# Designing a nanobody against a 4'-phosphopantetheinyl transferase domain-containing protein

The target is a bacterial 4'-phosphopantetheinyl transferase domain-containing protein. Residues are numbered sequentially along each chain shown.

Target sequence: MGLDVESIDEANTQAMKSQMTSNELGAFLDLMESEIAGLTVMWSAKEALSKILRCGLTCPFELLAISSLCQNEDYYEGEYLNFKQYKFQSWVMETAVCTVVLPRRTQIEIDMNLIV

Starting nanobody: QVQLVESGGGSVQAGGSLRLSCAASGNISRIRVMGWFRQGPGKEREGVASISTRSGSTYYTDSVKGRFTISQDNAKNTIYLQMNSLKPEDTAMYFCAGAETVNIDQFPLSAFKYWGRGTQVTVSS

The two are predicted to dock like this:
Amino acid sequence: MGLDVESIDEANTQAMKSQMTSNELGAFLDLMESEIAGLTVMWSAKEALSKILRCGLTCPFELLAISSLCQNEDYYEGEYLNFKQYKFQSWVMETAVCTVVLPRRTQIEIDMNLIV
Amino acid sequence: QVQLVESGGGSVQAGGSLRLSCAASGNISRIRVMGWFRQGPGKEREGVASISTRSGSTYYTDSVKGRFTISQDNAKNTIYLQMNSLKPEDTAMYFCAGAETVNIDQFPLSAFKYWGRGTQVTVSS
């Protein structure tokens, strides 16, 4: 299980975009009501996956590419292009995004009130 | 529940044009991608065109690029497929489909949860 928590901060927009493919930006940002929240979810999903892979700064951002994204009632869920055995779930809170990376067929419940 | 209803199919000669419509109704607020699939005799169902309901971004399978155009009218909850320069190999049952999950791959059948009954398109030599 990989975990990441990221602040939602408009100052990070260009840095986050630099770590996304044009296909990802074109496909996924329109799903979200807020560009910054969408970028933060995608960024957090890549960071959480990188912690499972233990690849750190040497991991090319294309390797961590997201292949699908869906909005559920309380969270977003998605999968990776190159790591189909994993999924992520992201909760968008007032000032942060919390993301968990799980095996694809795993279901968990998280109390997001305890993360801040 | 979601209902998708296709119309506009029929028979034309090669080189002709047809316009398909798909009206969506019911609990459609979660649909993020609408698209057209087709299935010819003895063939697997394949993607033809799709459109993002929020951005209007469009995608096409290679065999129809430049000939087919997908569009939407969000006020009517309807998508269209304008088919020009039709060929006999375009003969198929055409299905409207909807997905809640956005995929970077344009036409994964498993992502499309909602399906119409289809409308037949027949292109004669």

Every structure and every outcome described here was computed from predicted models and judged at the binding interface; none was measured.

## CDR2 at Asp30 and CDR3 at Ser67

The first variant, built on the starting nanobody as incumbent, changed serine 55 to glutamine and tyrosine 59 to histidine in CDR2, and isoleucine 104 to tyrosine in CDR3. It was predicted to bind much worse, and the incumbent stayed. Ser55 had hydrogen-bonded to the target's Asp30, Tyr59 had only brushed Gly26, and Ile104 had packed against Asn23, Glu24 and Ser67 while pairing backbone to backbone with Ser67. The variant had no reliably predicted binding arrangement, so its new contacts are unknown. The bulk of Tyr104 may have been one obstacle.

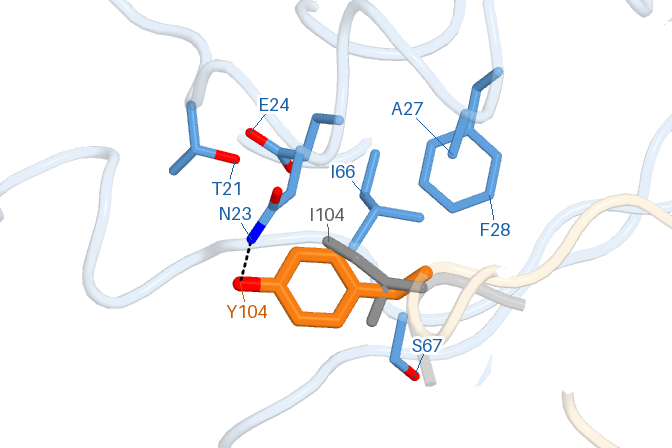
Binder isoleucine 104 (gray) to tyrosine (orange), with target residues including Asn23, Glu24, Phe28 and Ser67 in blue. Only one of the repeated predictions is pictured each time, with dashes for its possible hydrogen bonds; only those that persist from model to model count as bonds in the text.

Another variant combined serine 55 to glycine and serine 57 to arginine in CDR2 with asparagine 103 to aspartate in CDR3. The modelled interaction became much weaker, and none of the three was kept. In the incumbent, Ser57 had no steady target contact and Asn103 only grazed Phe28, Ser67 and Ser68. Again the predicted placement was too uncertain to read. A possible factor was the negative charge that Asp103 brought to the uncharged serines.

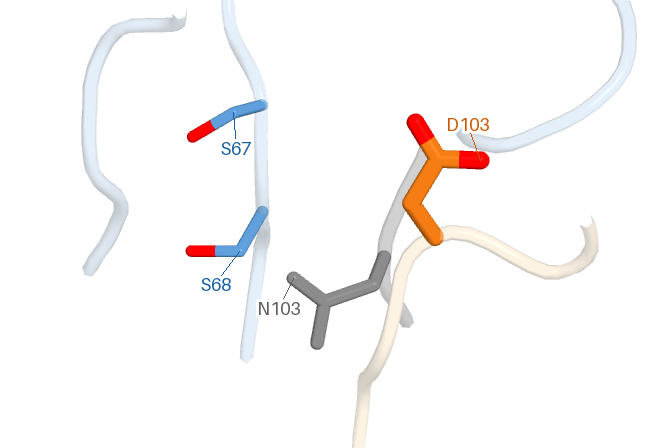
Binder asparagine 103 to aspartate, laid onto the earlier pose, with target Ser67 and Ser68.

The next variant changed arginine 30 to asparagine in CDR1, arginine 54 to lysine in CDR2, and valine 102 to glycine and isoleucine 104 to leucine in CDR3. It was predicted to bind much worse and was dropped. The side chains of Arg30 and Arg54 had hydrogen-bonded to the target backbone at Gln71 and Leu31, while Val102 had packed on Ala27 and Phe28. No dependable arrangement emerged for the replacements. Glycine 102 has no side chain to cover those nonpolar residues, which probably hurt, but four changes came together.

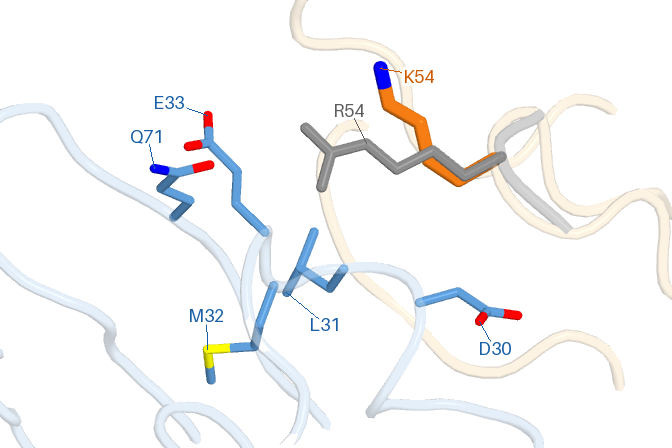
Binder arginine 54 to lysine, laid onto the earlier pose, with target residues including Asp30, Leu31 and Glu33.

A further variant carried serine 55 to glycine, serine 57 to arginine and asparagine 103 to histidine. The modelled interaction got stronger, and all three substitutions became part of the incumbent. Gly55 kept only a light touch on Asp30, but Arg57 packed on Gly26 and hydrogen-bonded to its backbone. His103 packed on Ser68, and the unchanged Val102 also reached Leu31. Only residue 103 separated this variant from the one with aspartate, so histidine was clearly favored over aspartate there, plausibly because its larger ring covers more of the serine surface.

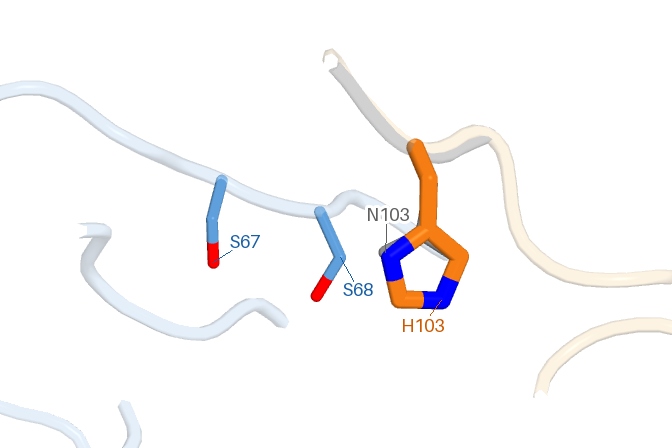
Binder asparagine 103 to histidine, with target Ser67 and Ser68.

## CDR3 along the strand from Ser67 to Cys70

Three CDR3 substitutions followed: threonine 101 to isoleucine, isoleucine 104 to valine and phenylalanine 107 to leucine. The variant was predicted to bind worse, and the incumbent stood. Ile101 still packed on the target's Cys70. Val104 gave up Glu24 for Phe28 but kept its backbone pairing with Ser67, and residue 107 touched nothing steadily before or after. Arg57 even gained packing on Ala27, so the contacts do not explain the loss.

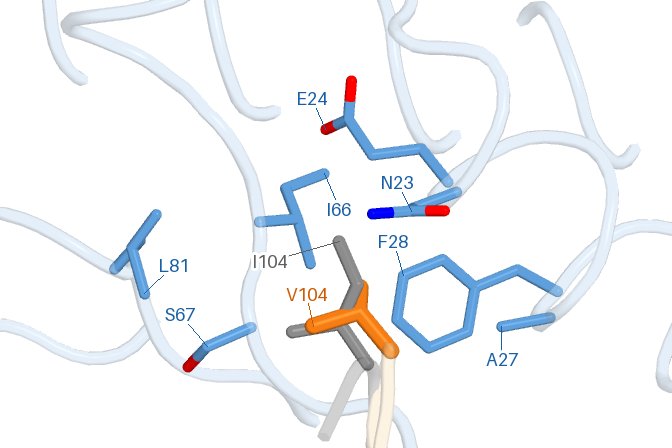
Binder isoleucine 104 to valine, with target residues including Asn23, Glu24, Phe28 and Ser67.

The following variant changed arginine 30 to glutamine in CDR1, arginine 54 to lysine in CDR2 and threonine 101 to tryptophan in CDR3. Its modelled interaction was much weaker, and it was rejected. Arg30 had hydrogen-bonded to Asn72 and the Gln71 backbone, Arg54 to the Leu31 backbone, and Thr101 had packed on Cys70. The model gave no trustworthy placement for the new side chains. Tryptophan may simply have been too large beside Cys70, though the arginine losses could also have contributed.

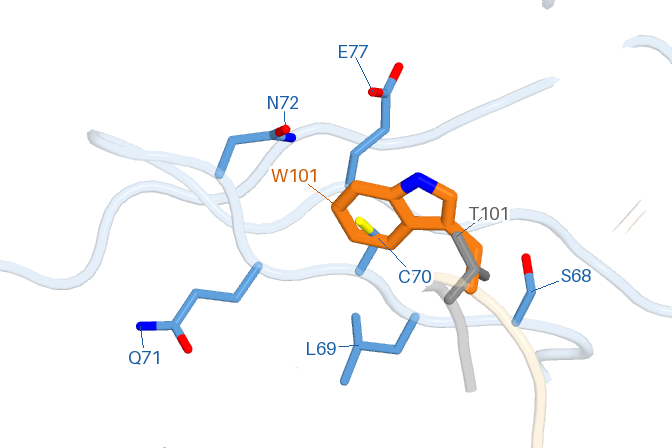
Binder threonine 101 to tryptophan, laid onto the earlier pose, with target residues including Cys70, Gln71 and Asn72.

Next came tyrosine 59 to histidine in CDR2, with threonine 101 to lysine and valine 102 to threonine in CDR3. This combination was predicted to bind much worse, leaving the incumbent unchanged. Val102 had packed on Ala27, Phe28 and Leu31 and paired through its backbone with Leu69. The new contacts could not be read with confidence. Threonine's polar group probably suited that nonpolar surface less well than valine.

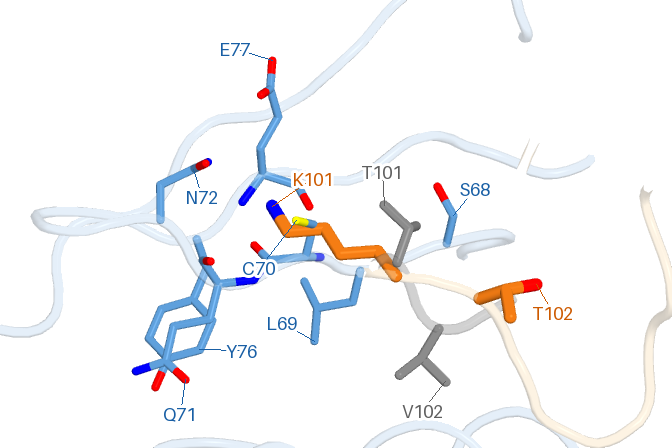
Binder valine 102 to threonine and threonine 101 to lysine, laid onto the earlier pose, with target residues including Leu69 and Cys70.

Another variant joined threonine 53 to isoleucine in CDR2 to threonine 101 to isoleucine and histidine 103 to aspartate in CDR3. The modelled interaction weakened greatly, and nothing was carried forward. Thr53 had made no steady contact, whereas His103 had packed on Ser68. The predicted arrangement was once more unreliable. Aspartate's smaller, negatively charged side chain was a likely contributor, in keeping with its earlier appearance at this position.

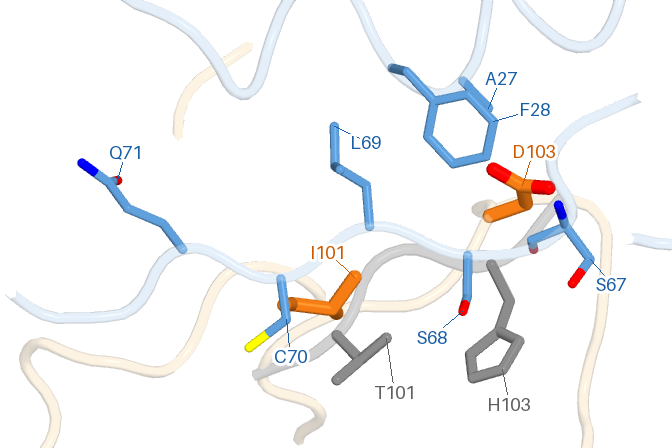
Binder threonine 101 to isoleucine and histidine 103 to aspartate, laid onto the earlier pose, with target residues including Ser68 and Cys70.

The CDR3 variant after that changed glutamate 100 to histidine, threonine 101 to glutamate and isoleucine 104 to tyrosine. It was predicted to bind much worse and was discarded. His100 made only light contacts, as Glu100 had, and Glu101 still packed on Cys70. Tyr104 reached Phe28 and Leu81 but lost Glu24 and, more tellingly, the backbone pairing with Ser67. Its size probably pushed the loop out of register with the strand.

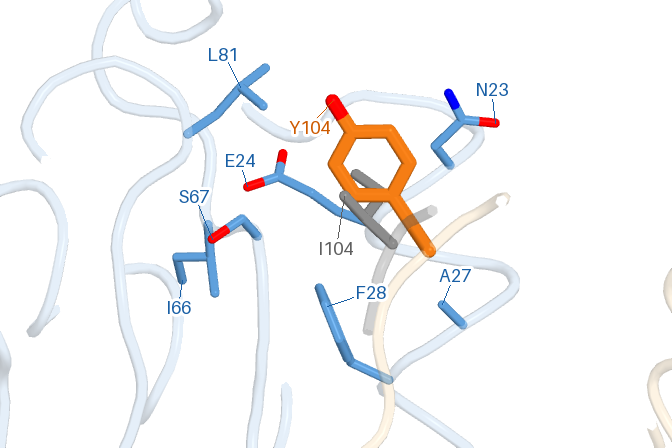
Binder isoleucine 104 to tyrosine, with target residues including Asn23, Phe28, Ser67 and Leu81.

## CDR3 between Asn23, Phe28 and Ser67

One variant paired threonine 53 to isoleucine in CDR2 with isoleucine 104 to valine and proline 108 to leucine in CDR3. It was predicted to bind better, so all three substitutions joined the incumbent. Val104 again exchanged Glu24 for Phe28 and kept its backbone pairing with Ser67. Residues 53 and 108 had no steady contact before or after. Elsewhere, Arg57 formed a salt bridge with Asp30 and His103 added packing on Ser67. The pairing of opposite charges may have helped, but no single substitution can be credited.

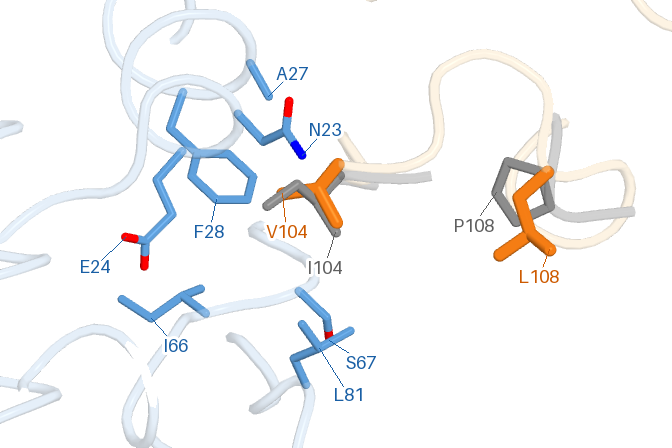
Binder isoleucine 104 to valine and proline 108 to leucine, with target residues including Asn23, Phe28 and Ser67.

Serine 52 to threonine in CDR2 was then combined with valine 102 to alanine and valine 104 to serine in CDR3. The modelled interaction became much weaker, and the incumbent held. Thr52 gained a hydrogen bond to Asp30, and His103 gained one to the Ser67 backbone. Against that, Ala102 lost Ala27, Ser104 lost Asn23 and Phe28, and Arg57 lost its bond to the Gly26 backbone. The smaller CDR3 side chains probably buried too little nonpolar surface.

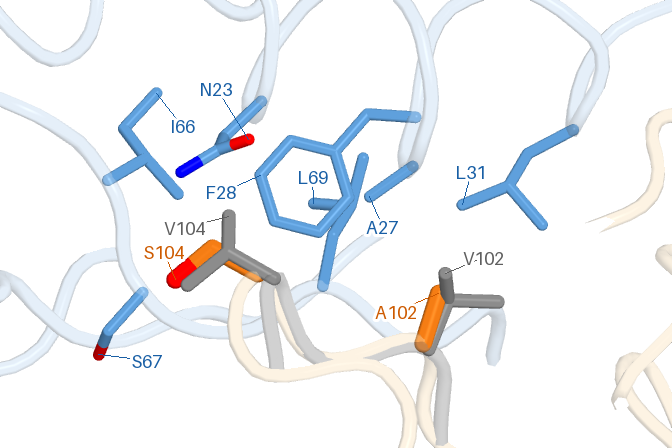
Binder valine 102 to alanine and valine 104 to serine, with target residues including Ala27, Phe28 and Ser67.

## CDR2 beside Gly26 to Glu33

Three CDR2 positions changed next: arginine 54 to leucine, glycine 55 to aspartate and tyrosine 59 to lysine. The variant was predicted to bind worse and was set aside. Leu54 lost the hydrogen bond to the Leu31 backbone and the packing on Leu31 and Glu33. Lys59 lost Tyr59's hydrogen bond to the Gly26 backbone. Asp55 packed on Asp30, where two negative charges probably repelled each other.

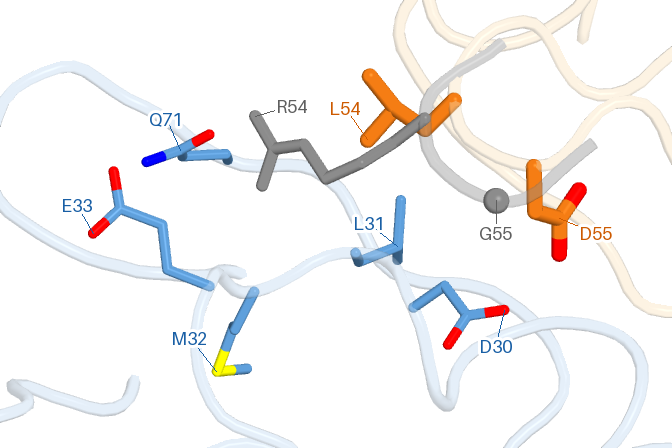
Binder arginine 54 to leucine and glycine 55 to aspartate, with target residues including Asp30, Leu31 and Glu33.

Another variant changed arginine 32 to glycine in CDR1, and serine 52 to arginine and arginine 57 to glycine in CDR2. Its modelled interaction was much weaker, and it was not adopted. Gly32 lost the packing on Leu31 and the hydrogen bond to Gln71. Gly57 lost the salt bridge with Asp30 and the contacts with Gly26. Arg52 did bond to the Ala27 backbone, but a positive charge there apparently did not replace those lost at 32 and 57.

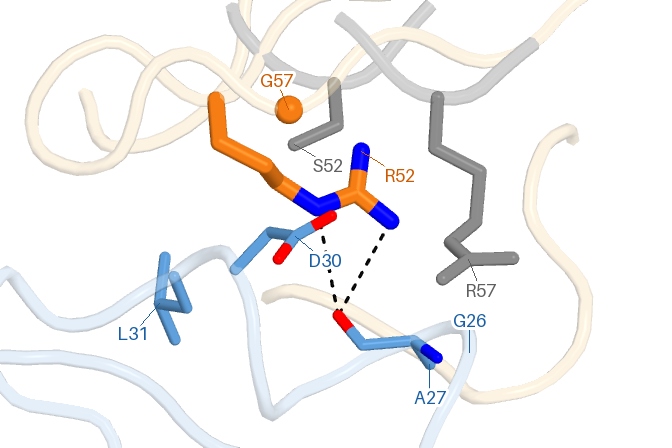
Binder serine 52 to arginine and arginine 57 to glycine, with target Gly26, Ala27, Asp30 and Leu31.

## CDR2 and CDR3 across the whole surface

A four-part variant carried tyrosine 59 to methionine in CDR2, and threonine 101 to isoleucine, phenylalanine 107 to leucine and leucine 109 to isoleucine in CDR3. It was predicted to bind better, and all four entered the incumbent. Met59 lost the hydrogen bond to the Gly26 backbone, Ile101 still packed on Cys70, and residues 107 and 109 touched nothing steadily. Arg57 gained packing on Ala27. These contacts explain the improvement only in part, and the substitutions at 101 and 107 had earlier appeared in a weaker combination.

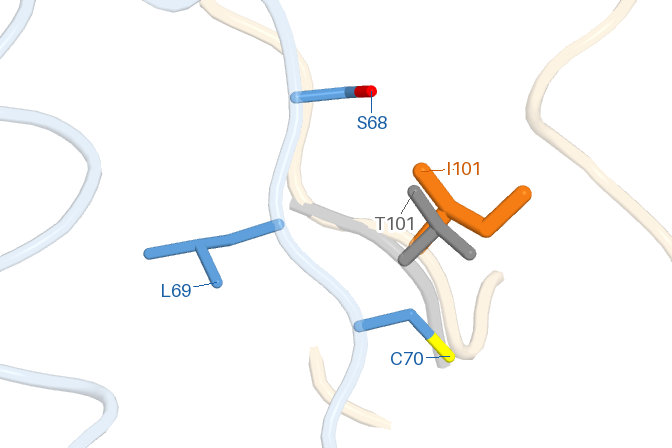
Binder threonine 101 to isoleucine, with target Ser68, Leu69 and Cys70.

Arginine 32 to phenylalanine in CDR1, arginine 54 to isoleucine and arginine 57 to leucine in CDR2, and valine 102 to alanine in CDR3 were tried together. The result was predicted to bind much worse, and the incumbent remained. Phe32 lost the hydrogen bond to Gln71, Ile54 lost a salt bridge with Glu33, Leu57 moved from Ala27 to Gly26, and Ala102 lost Ala27. Nonpolar side chains could not replace the arginines' charge, a probable part of the loss.

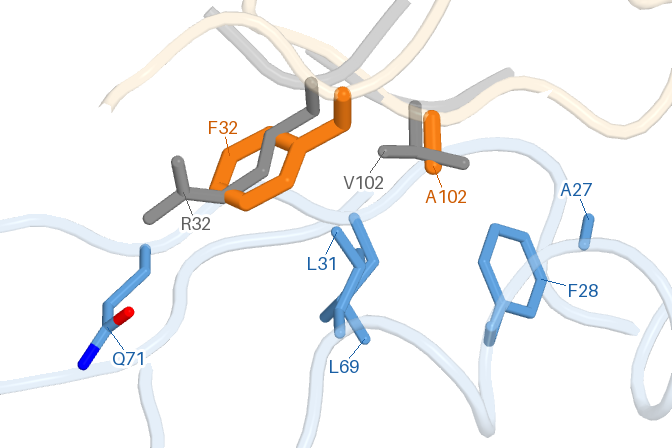
Binder valine 102 to alanine and arginine 32 to phenylalanine, with target residues including Ala27, Leu31 and Gln71.

Another four-part variant changed methionine 59 to tyrosine, glutamate 100 to leucine, histidine 103 to asparagine and valine 104 to threonine. The modelled interaction weakened greatly, and none was kept. Asn103 swapped packing on Ser67 and Ser68 for a hydrogen bond to the Ser67 backbone, and Arg57 lost Ala27. Thr104 kept its contacts and even regained Glu24. The contacts do not account for so large a drop.

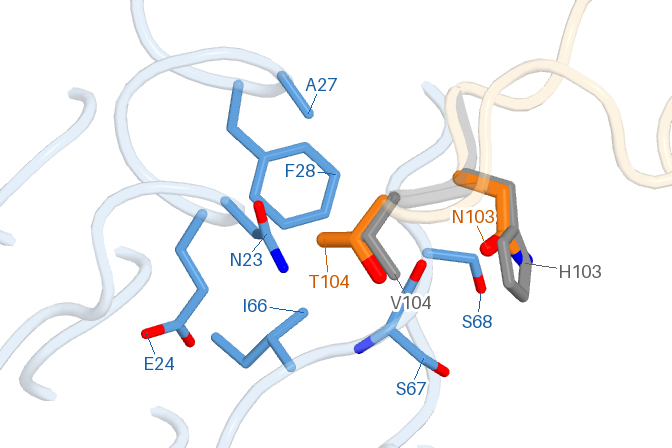
Binder valine 104 to threonine and histidine 103 to asparagine, with target residues including Phe28, Ser67 and Ser68.

Arginine 57 to glutamine, histidine 103 to threonine and valine 104 to tyrosine formed a further variant. It was predicted to bind much worse, and the incumbent was retained. The packing of Arg57 on Ala27, His103 on the two serines and Val104 on Asn23, Phe28 and Ser67 could not be traced into any dependable new arrangement. Tyrosine's bulk at 104 was again a plausible problem.

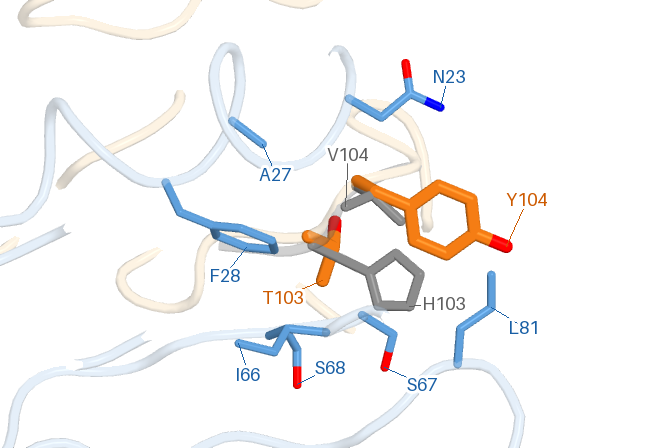
Binder valine 104 to tyrosine and histidine 103 to threonine, with target residues including Phe28, Ser67 and Leu81.

## The selected nanobody

The overall best was the incumbent that gained Met59, Ile101, Leu107 and Ile109. It also carried Ile53, Gly55, Arg57, His103, Val104 and Leu108, and was predicted to bind far better than the starting nanobody.

Final sequence: QVQLVESGGGSVQAGGSLRLSCAASGNISRIRVMGWFRQGPGKEREGVASISIRGGRTMYTDSVKGRFTISQDNAKNTIYLQMNSLKPEDTAMYFCAGAEIVHVDQLLISAFKYWGRGTQVTVSS

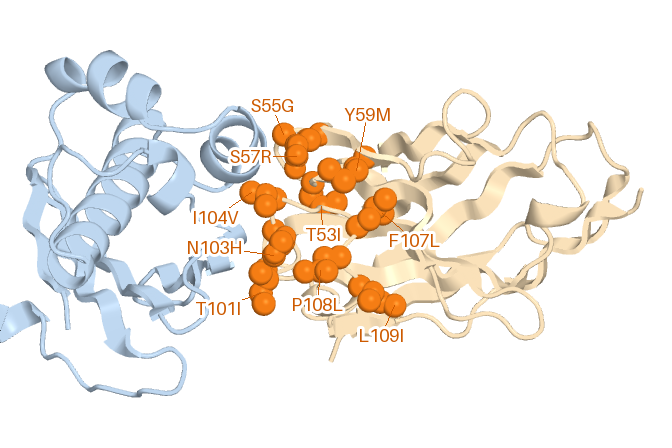
The whole final complex, with the target in pale blue, the binder in pale orange and the side chains that differ from the start as orange spheres.

## What this target wants from a binder

The predictions favor a compact, nonpolar CDR3 centre. Valine at 102 covered Ala27, Phe28 and Leu31; glycine, threonine and alanine there all appeared in much weaker variants. Position 104 favored a branched nonpolar side chain, isoleucine or valine, with its backbone paired to Ser67. Tyrosine failed there in every combination tried, and leucine, serine and threonine also came in losing groups. Histidine suited 103 beside Ser67 and Ser68, and aspartate is best avoided. Isoleucine at 101 was acceptable against Cys70, but its value depended on its companions.

Around this centre, the predictions favor arginine at 32, 54 and 57, facing Gln71, the acidic Asp30 and Glu33, and the Gly26 to Ala27 turn. Every variant that replaced one of them lost, though always alongside other changes. A negative charge at 55, near Asp30, looks unwise. Substitutions at 53, 107, 108 and 109 made no steady contact, so their part in the gains remains unresolved.